# A two-helix minibinder against 7,8-dihydro-8-oxoguanine triphosphatase

The binder covers a mixed surface on 7,8-dihydro-8-oxoguanine triphosphatase from Corynebacterium. Exposed aromatic side chains lie on either side of a stretch of strand and loop, with charged residues among them. The binder has 67 residues and lays two helices across this surface. Both the structures and the verdicts on whether a mutation helps, hurts or preserves binding come from computation, not experiment.

Target sequence: MDGNNRNGARGQDTSLPRDQWGRLTGRLEPYGKAALDFWPAADGWVCNCVVIRQGRVLLLQRDPEGFLGGQWDLPGGKLDPGEEPDEAARRELREEAGLEAAEVVELAHYSNPDVQGDDFRFHTVTYRAVESDDTAAVRLSDEHPNFCWATREQFDELPVVWYIRRVLADVDWGTINTHHGESD

Starting binder: MSELERLQKAIRKIQRDYAESLARVDAADEAELTPEEKAELKARLLKSQADEIEMNVEVYLFRVARQ

A model of the two together, with the target as the first chain:
Amino acid sequence: MDGNNRNGARGQDTSLPRDQWGRLTGRLEPYGKAALDFWPAADGWVCNCVVIRQGRVLLLQRDPEGFLGGQWDLPGGKLDPGEEPDEAARRELREEAGLEAAEVVELAHYSNPDVQGDDFRFHTVTYRAVESDDTAAVRLSDEHPNFCWATREQFDELPVVWYIRRVLADVDWGTINTHHGESD
Amino acid sequence: MSELERLQKAIRKIQRDYAESLARVDAADEAELTPEEKAELKARLLKSQADEIEMNVEVYLFRVARQ
């Protein structure tokens, strides 16, 4: 079993994205284009946020009339033109949940086919969001009828969208580093 | 569509997409990729393919267990 090291990279930390498996995925600088020439191309990009308060993760319920209706998801959405992934993650958190992130920290990104069976591939970047104010009330957009702050046990029982379980498997819900130093 | 049909579609697309990627590595000029870099990239691509398939199987199993 070989390690994650790249022998063809020039110098240190120059261009190739790294996760715990060394996968060549979209990077924050213009979506990792140099390395991604050899990887399956993304047809679209999604960015989302893990927001944790006191051991609970914020989940938004999808519109029951839409795709994956009624399933629980992270706040997030597609990039706007010209937008960086971290900007998109902050914007979507504000638009969908009314929350402001002081900082976002990349947790994961991955590539997967569209679950609707279209010939389409998404790259998804998931961030841990550190809120500016972790007492702010959630304010939903019209797109999401409900939200919850789910414990681990509740999360395990909820009908969550397919990718969330893998993304949250390695997250310690009790280890929240806030730059404001108060809660969690 | 059944959850099994969704899994089958995902696996076929994964296999097709990674076959194309591996072919692109094979076709790369040696000035772009040395033989050692080709071998490393192919190993990474194969692992990434396996990881995607594993993730889709895990999601499928979770969903059918909760039906």

At the start, the binder's first helix meets target Pro40, Pro113, Asp119 and Arg121. Its second runs from target Phe38 and Trp39 past Asn112 to Trp162. Every mutation below is in the binder, and each variant is compared with the incumbent, the best design so far.

Variant 1. S21V replaces a first-helix serine that hydrogen-bonds to the backbone of target Phe38. For binding, the mutation is predicted to be inconsequential. The pose shifts and valine packs against target Phe38, Trp39 and Pro40, perhaps making up for the lost bond. The starting design remains the incumbent.

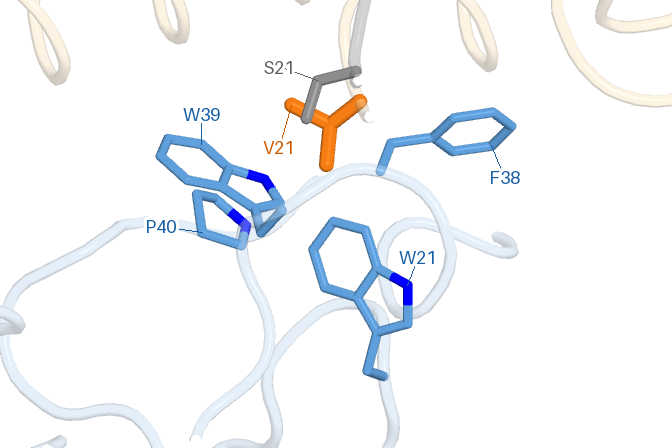
S21V beside target Phe38, Trp39 and Pro40, with the old side chain gray, the new one orange and target residues blue. Dashes in these pictures mark polar contacts in a single prediction; the text goes by what most predictions agree on, which may be fewer bonds.

Variant 2. L41I alters a second-helix leucine resting on target Phe38. Relative to the incumbent, this variant is expected to bind about the same. Isoleucine keeps the contact, suggesting that either hydrophobic shape serves. Leu41 stays.

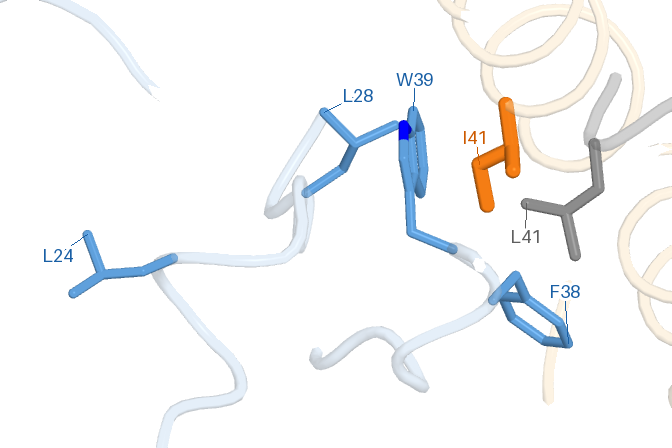
L41I with target Leu28, Phe38 and Trp39.

Variant 3. K9L changes a first-helix lysine that only grazes target Gly117. Variant and incumbent are predicted to bind about equally. Leucine finds no lasting contact, so there seems little to gain or lose, and Lys9 stays.

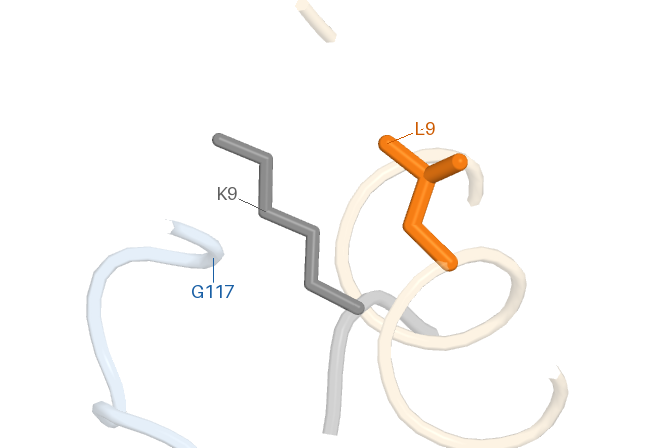
K9L near target Gly117.

Variant 4. I14V trims a first-helix isoleucine lying against target Pro113. Following this mutation, predicted binding is enhanced. Valine still packs on the proline, and the pose shifts. The smaller side chain may let the helix settle better, though the contacts alone do not explain the gain. This becomes the incumbent.

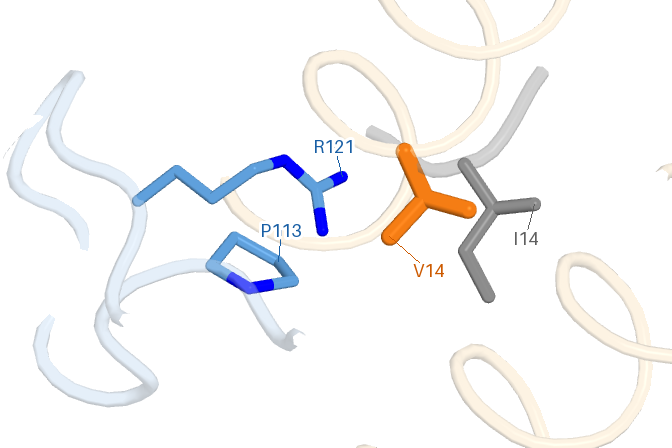
I14V with target Pro113 and Arg121.

Variant 5. Consider R44K and E52W, both in the second helix. Arg44 packs on target Trp21 and Trp39 and bonds to the Trp21 backbone; Glu52 touches target Asn112 and forms a salt bridge with Arg121. Predicted affinity is lowered. In a shifted pose, Lys44 lies on target Tyr31 and Trp39, and Trp52 on Ser111. The Arg121 bridge is gone, as is the one from binder Lys13 to target Asp119. Lost charge pairing is a plausible cause, but either mutation could be responsible. Neither is kept.

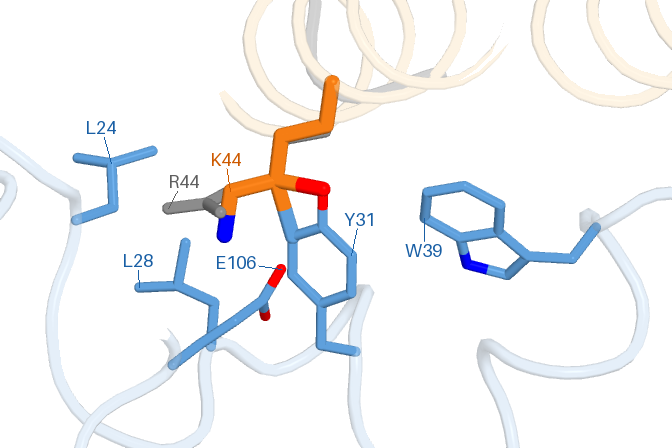
R44K with target Tyr31, Trp39 and Glu106, the old binder laid onto the new pose.

Variant 6. N56Q lengthens a second-helix asparagine that hydrogen-bonds to target Asn112. The predicted effect on binding is negligible. Glutamine bonds to the backbone of target Pro113 instead, apparently an even exchange. Asn56 stays.

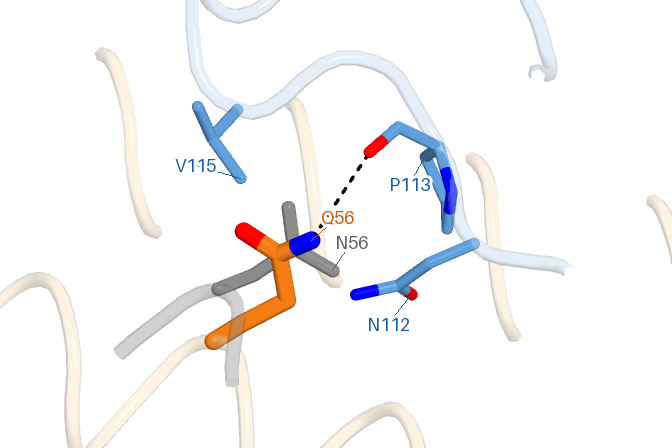
N56Q with target Asn112, Pro113 and Val115.

Variant 7. E32L replaces a glutamate in the binder's connecting loop that just brushes target Phe38. The variant is expected to bind about as well as the incumbent. Leucine reaches target Ala34 as the pose shifts, but this small hydrophobic contact seems to add little. Glu32 stays.

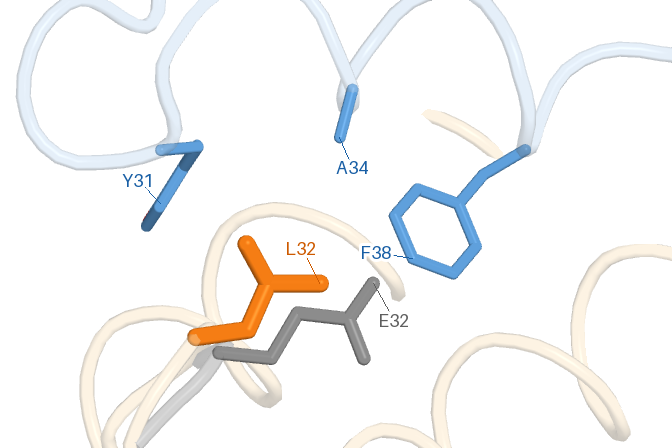
E32L with target Tyr31, Ala34 and Phe38, the old binder laid onto the new pose.

Variant 8. E52N and E54K change second-helix glutamates that pair with target Arg121 and Arg166, respectively. Against the incumbent, the variant is predicted to bind more weakly. The pose shifts, Asn52 hydrogen-bonds to target Ser111, and Lys54 has no stable partner. Both salt bridges disappear, suggesting that these arginines prefer acidic neighbors, though the two losses cannot be weighed separately. The incumbent stands.

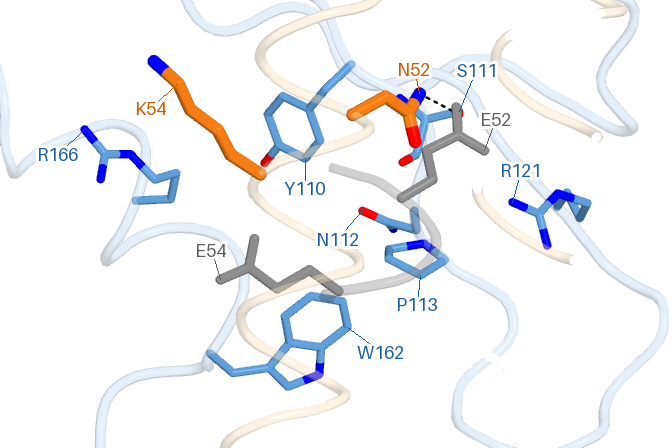
E52N and E54K with target Ser111, Arg121 and Arg166.

Variant 9. L41W, R44M, E52R and E58Q all fall in the second helix. Leu41 touches target Phe38 and Trp39, Arg44 touches Trp21 and Trp39, Glu52 pairs with Arg121, and Glu58 has no steady contact. Following these mutations, predicted binding is sharply reduced. No reliable pose emerges, so new contacts cannot be read. Crowding at position 41 or repulsion between Arg52 and target Arg121 could contribute. All are discarded.

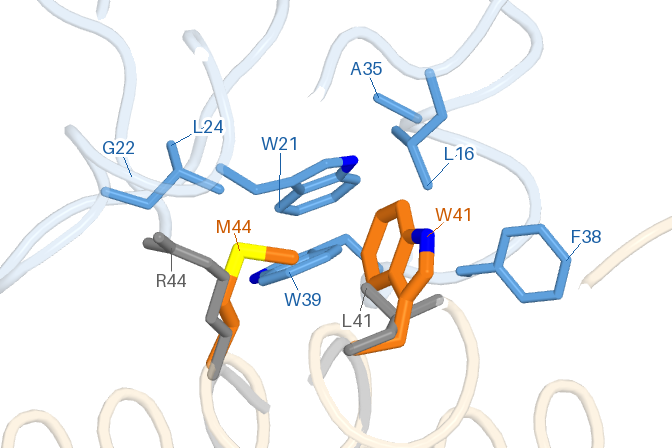
L41W and R44M with target Trp21, Phe38 and Trp39, the variant laid onto the earlier design's pose.

Variant 10. Consider K9E, K13R and R24E in the first helix, with R66M in the second. Lys9 now rests on target Gly117, Lys13 lies along Pro113, Phe120 and Arg121 while pairing with Asp119, and Arg24 touches Phe38 and bonds to the Asp37 backbone. Arg66 has no regular partner. Predicted affinity is greatly lowered, and the binder's placement is uncertain. The new glutamates may be repelled by target Asp37 and Asp118, but no mutation is isolated. The incumbent stands.

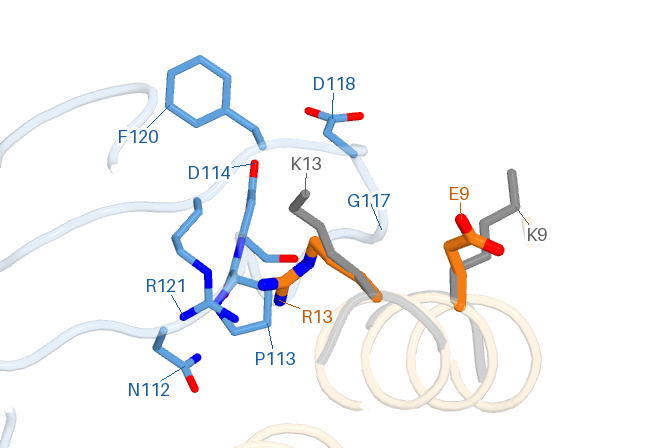
K13R and K9E with target Pro113, Gly117, Asp118 and Arg121, the variant laid onto the earlier design's pose.

Variant 11. Y18V removes a first-helix ring that packs on target Pro40. This is predicted to make no real difference to binding. Valine scarcely reaches the proline, so the ring's contact appears dispensable in this design. Tyr18 nevertheless stays.

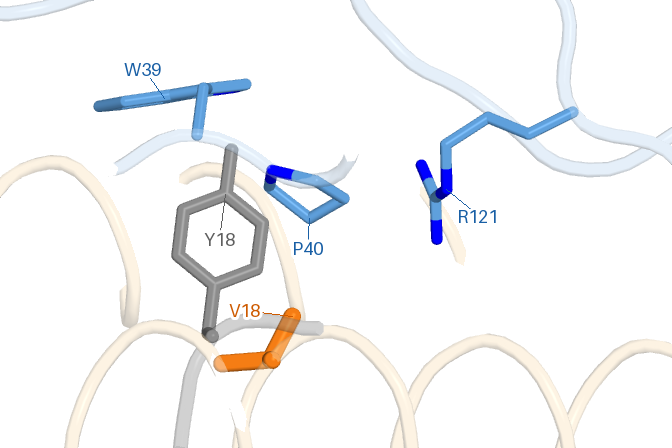
Y18V with target Trp39, Pro40 and Arg121.

Variant 12. D51F and F62Y alter the second helix, where Asp51 pairs with target Arg166 and Phe62 lightly touches Gln71. Relative to the incumbent, the variant is predicted to bind better. In a shifted pose, Phe51 packs on target Tyr110, Arg166 and Val167, and Tyr62 on Phe67, Leu68 and Val115. Broader packing plausibly outweighs the lost salt bridge, particularly as binder Glu54 still pairs with Arg166. The credit cannot be divided here, and both mutations enter the new incumbent.

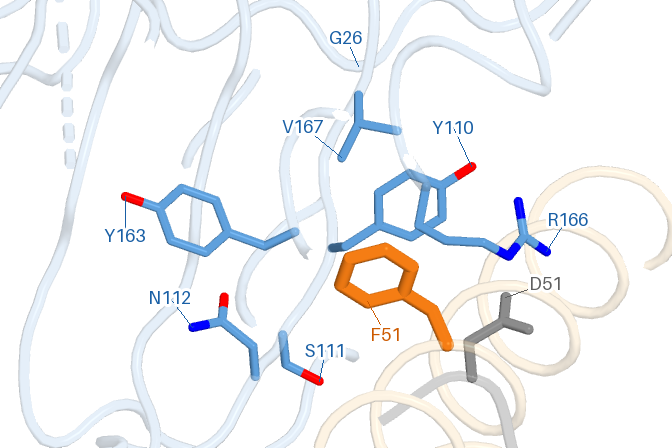
D51F with target Tyr110, Arg166 and Val167.

Variant 13. K47F, S48Y, E52Q and E54M change the middle of the second helix. Lys47 touches target Tyr110 and pairs with Asp170, while Ser48 touches Trp39 and bonds to Ser111. Glu52 and Glu54 pair with target Arg121 and Arg166. The variant is predicted to bind far more weakly than the incumbent. Phe47 only skims target Arg23, and Tyr48 spreads over Trp39, Ala108 and His109. Gln52 and Met54 stay by target Ser111 and Arg166 but cannot form salt bridges. Lost charge pairing and bulk at position 48 are both suspects. None is kept.

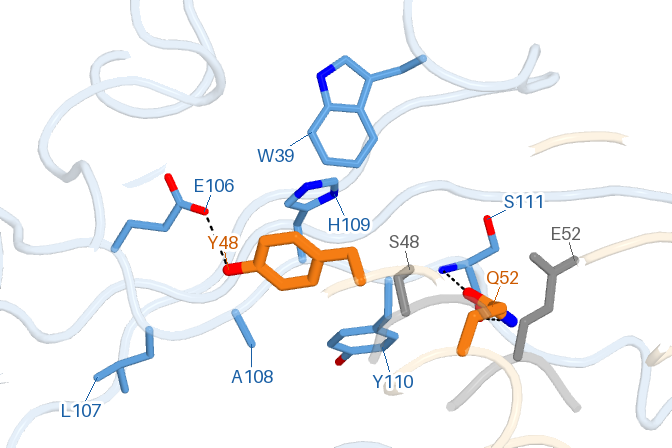
S48Y and E52Q with target Trp39, Ala108, His109 and Ser111.

Variant 14. S2T lies at the binder's N-terminus, and K47A, N56Y and V64I in its second helix. Ser2 and Val64 have no steady target contacts, Lys47 meets target Tyr110 and Asp170, and Asn56 now rests on Pro113. Following these mutations, predicted binding is enhanced. Only Tyr56 among the new residues holds a contact, again with Pro113. Elsewhere, binder Ser48 gains a hydrogen bond to target Trp39, and Tyr62 one to the Leu68 backbone. Aromatic rings often stack well on proline, which may help, but the cause is not isolated. All four mutations pass into the new incumbent.

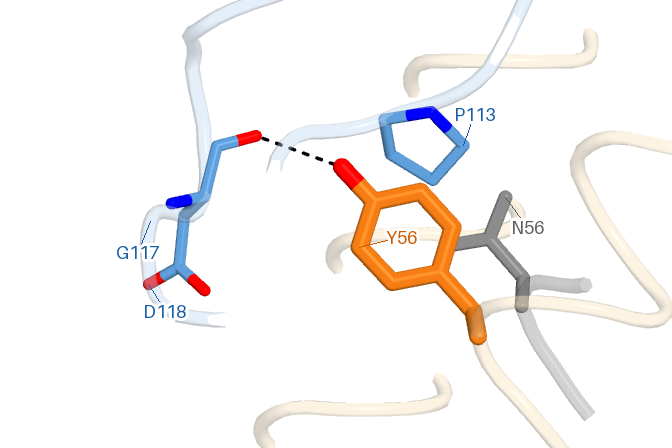
N56Y with target Pro113, Gly117 and Asp118.

Variant 15. Consider R24Y and V25A in the first helix, with S48K and V59I in the second. Arg24 and Val25 cover target Phe38, with Arg24 also bonding to the Asp37 backbone. Ser48 bonds to target Trp39, and Val59 touches Val115 and Trp162. Predicted affinity falls steeply. The pose shifts, and Tyr24, Ala25 and binder Leu33 are all off Phe38. Lys48 pairs with target Asp37, and Ile59 keeps valine's partners. Uncovering Phe38 may cost more than the new salt bridge returns. The incumbent stands.

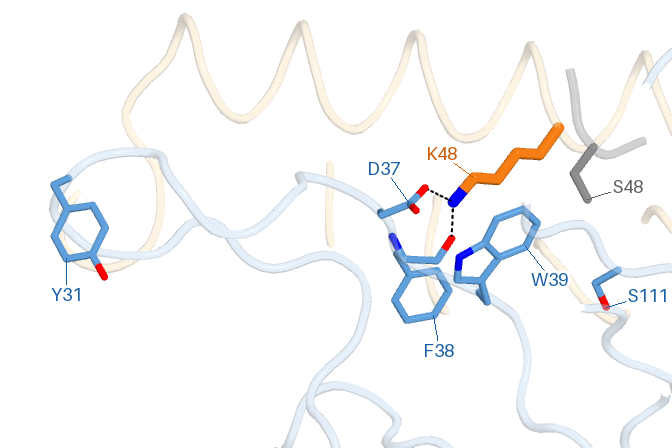
S48K with target Asp37, Phe38 and Trp39.

Variant 16. Y62N replaces the second-helix tyrosine that packs on target Phe67 and Leu68 and bonds to the Leu68 backbone. The mutation is predicted to harm binding. Asparagine loses those contacts and merely grazes target Trp162. This single change shows that Tyr62 contributes in the model, probably because it is large enough to reach that loop. Tyr62 stays.

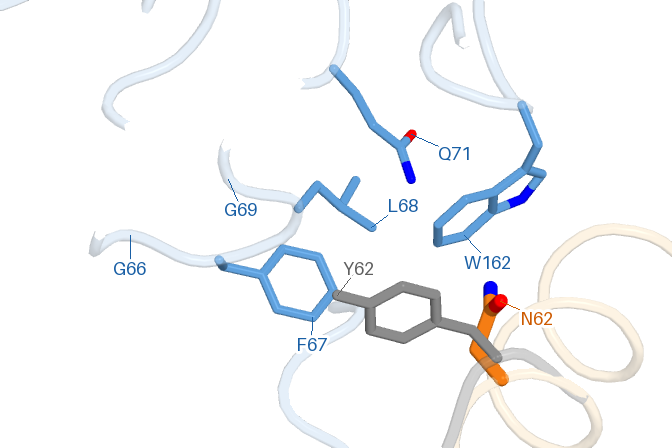
Y62N with target Phe67, Leu68 and Trp162.

Variant 17. E40Q and E58I remove two second-helix charges. Glu40 has no persistent contact, and Glu58 now lies on target Trp162. The variant is predicted to bind worse than the incumbent. Gln40 brushes target Arg27, and Ile58 stays on Trp162, which explains little. The cause may be the shifted pose, in which binder Leu41 leaves target Trp39, Ser48 loses its bond to it, and Val59 leaves Trp162. Both glutamates stay.

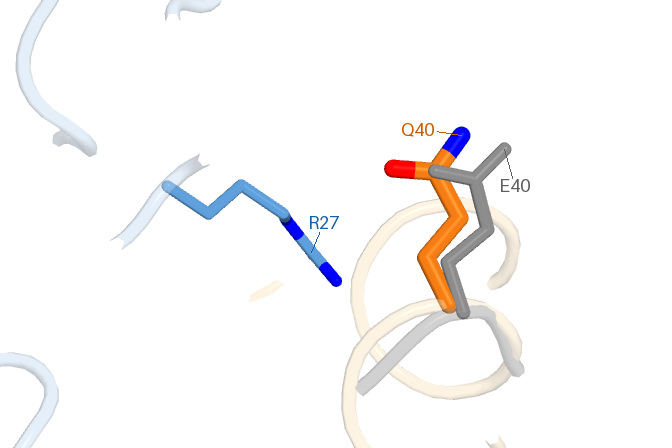
E40Q near target Arg27, the old binder laid onto the new pose.

Variant 18. K13W and Y18F alter the first helix, and E52M and M55I the second. Lys13 lies by target Asp119 and Arg121, and Tyr18 on Trp39 and Pro40. Glu52 bonds to target Ser111 and pairs with Arg121, while Met55 touches Asn112, Pro113 and Tyr163. The variant is predicted to bind much more weakly. Trp13 packs on target Asp119 and Arg121, Phe18 keeps only Pro40, and Ile55 meets Pro113 and Trp162. Met52 covers target Ser111 through Pro113 and Arg121 without any polar bond. Surrounding Arg121 with hydrophobic groups while removing its counter-charge is a possible cause. None is kept.

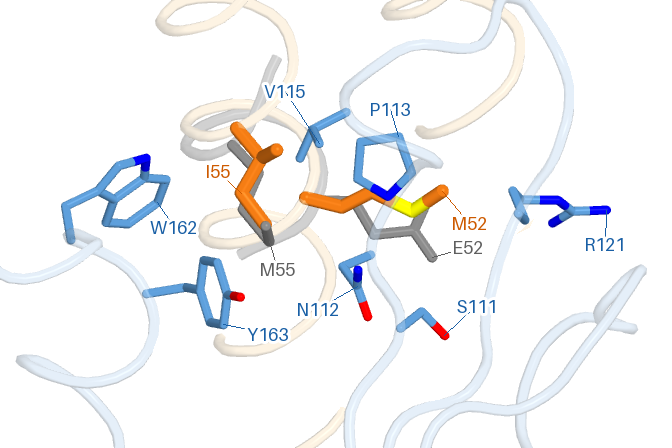
E52M and M55I with target Ser111, Pro113, Arg121 and Trp162.

The best design is variant 14, carrying S2T, I14V, K47A, D51F, N56Y, F62Y and V64I. It is predicted to bind far better than the starting design, with a confidently modelled interface.

Final binder: MTELERLQKAIRKVQRDYAESLARVDAADEAELTPEEKAELKARLLASQAFEIEMYVEVYLYRIARQ

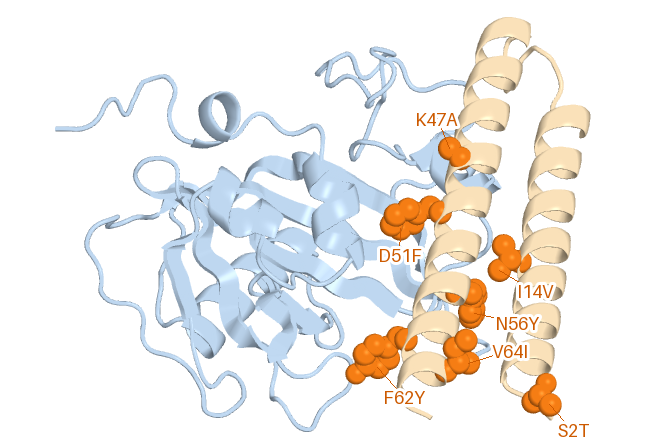
The whole final complex, with the target pale blue, the binder pale orange and side chains that differ from the start as orange spheres.

The predictions favor a binder that covers the target's aromatic patches while giving its arginines acidic partners. Around target Phe38 and Trp39, they favor retaining hydrophobic Val25, Leu33, Leu41 and Leu45, together with Arg24, Arg44 and a small Ser48. In the center, binder Asp17 and Glu52 pair with target Arg121, and Glu54 with Arg166. Alongside them, Phe51 covers target Tyr110, Met55 and Tyr56 cover Pro113, and Val59 meets Val115 and Trp162. The clearest individual preferences are valine over isoleucine at binder position 14, and tyrosine over asparagine at 62, where the ring reaches target Phe67 and Leu68.

The predictions argue against removing the acids at binder positions 52 and 54, enlarging Ser48, replacing Lys13 or Arg24, and uncovering target Phe38. Each of these comes only in combination with other mutations, so they are cautions rather than isolated effects. The single substitutions tried at binder positions 9, 18, 21, 32 and 41 leave predicted binding about the same, and a new contact does not by itself make a better design.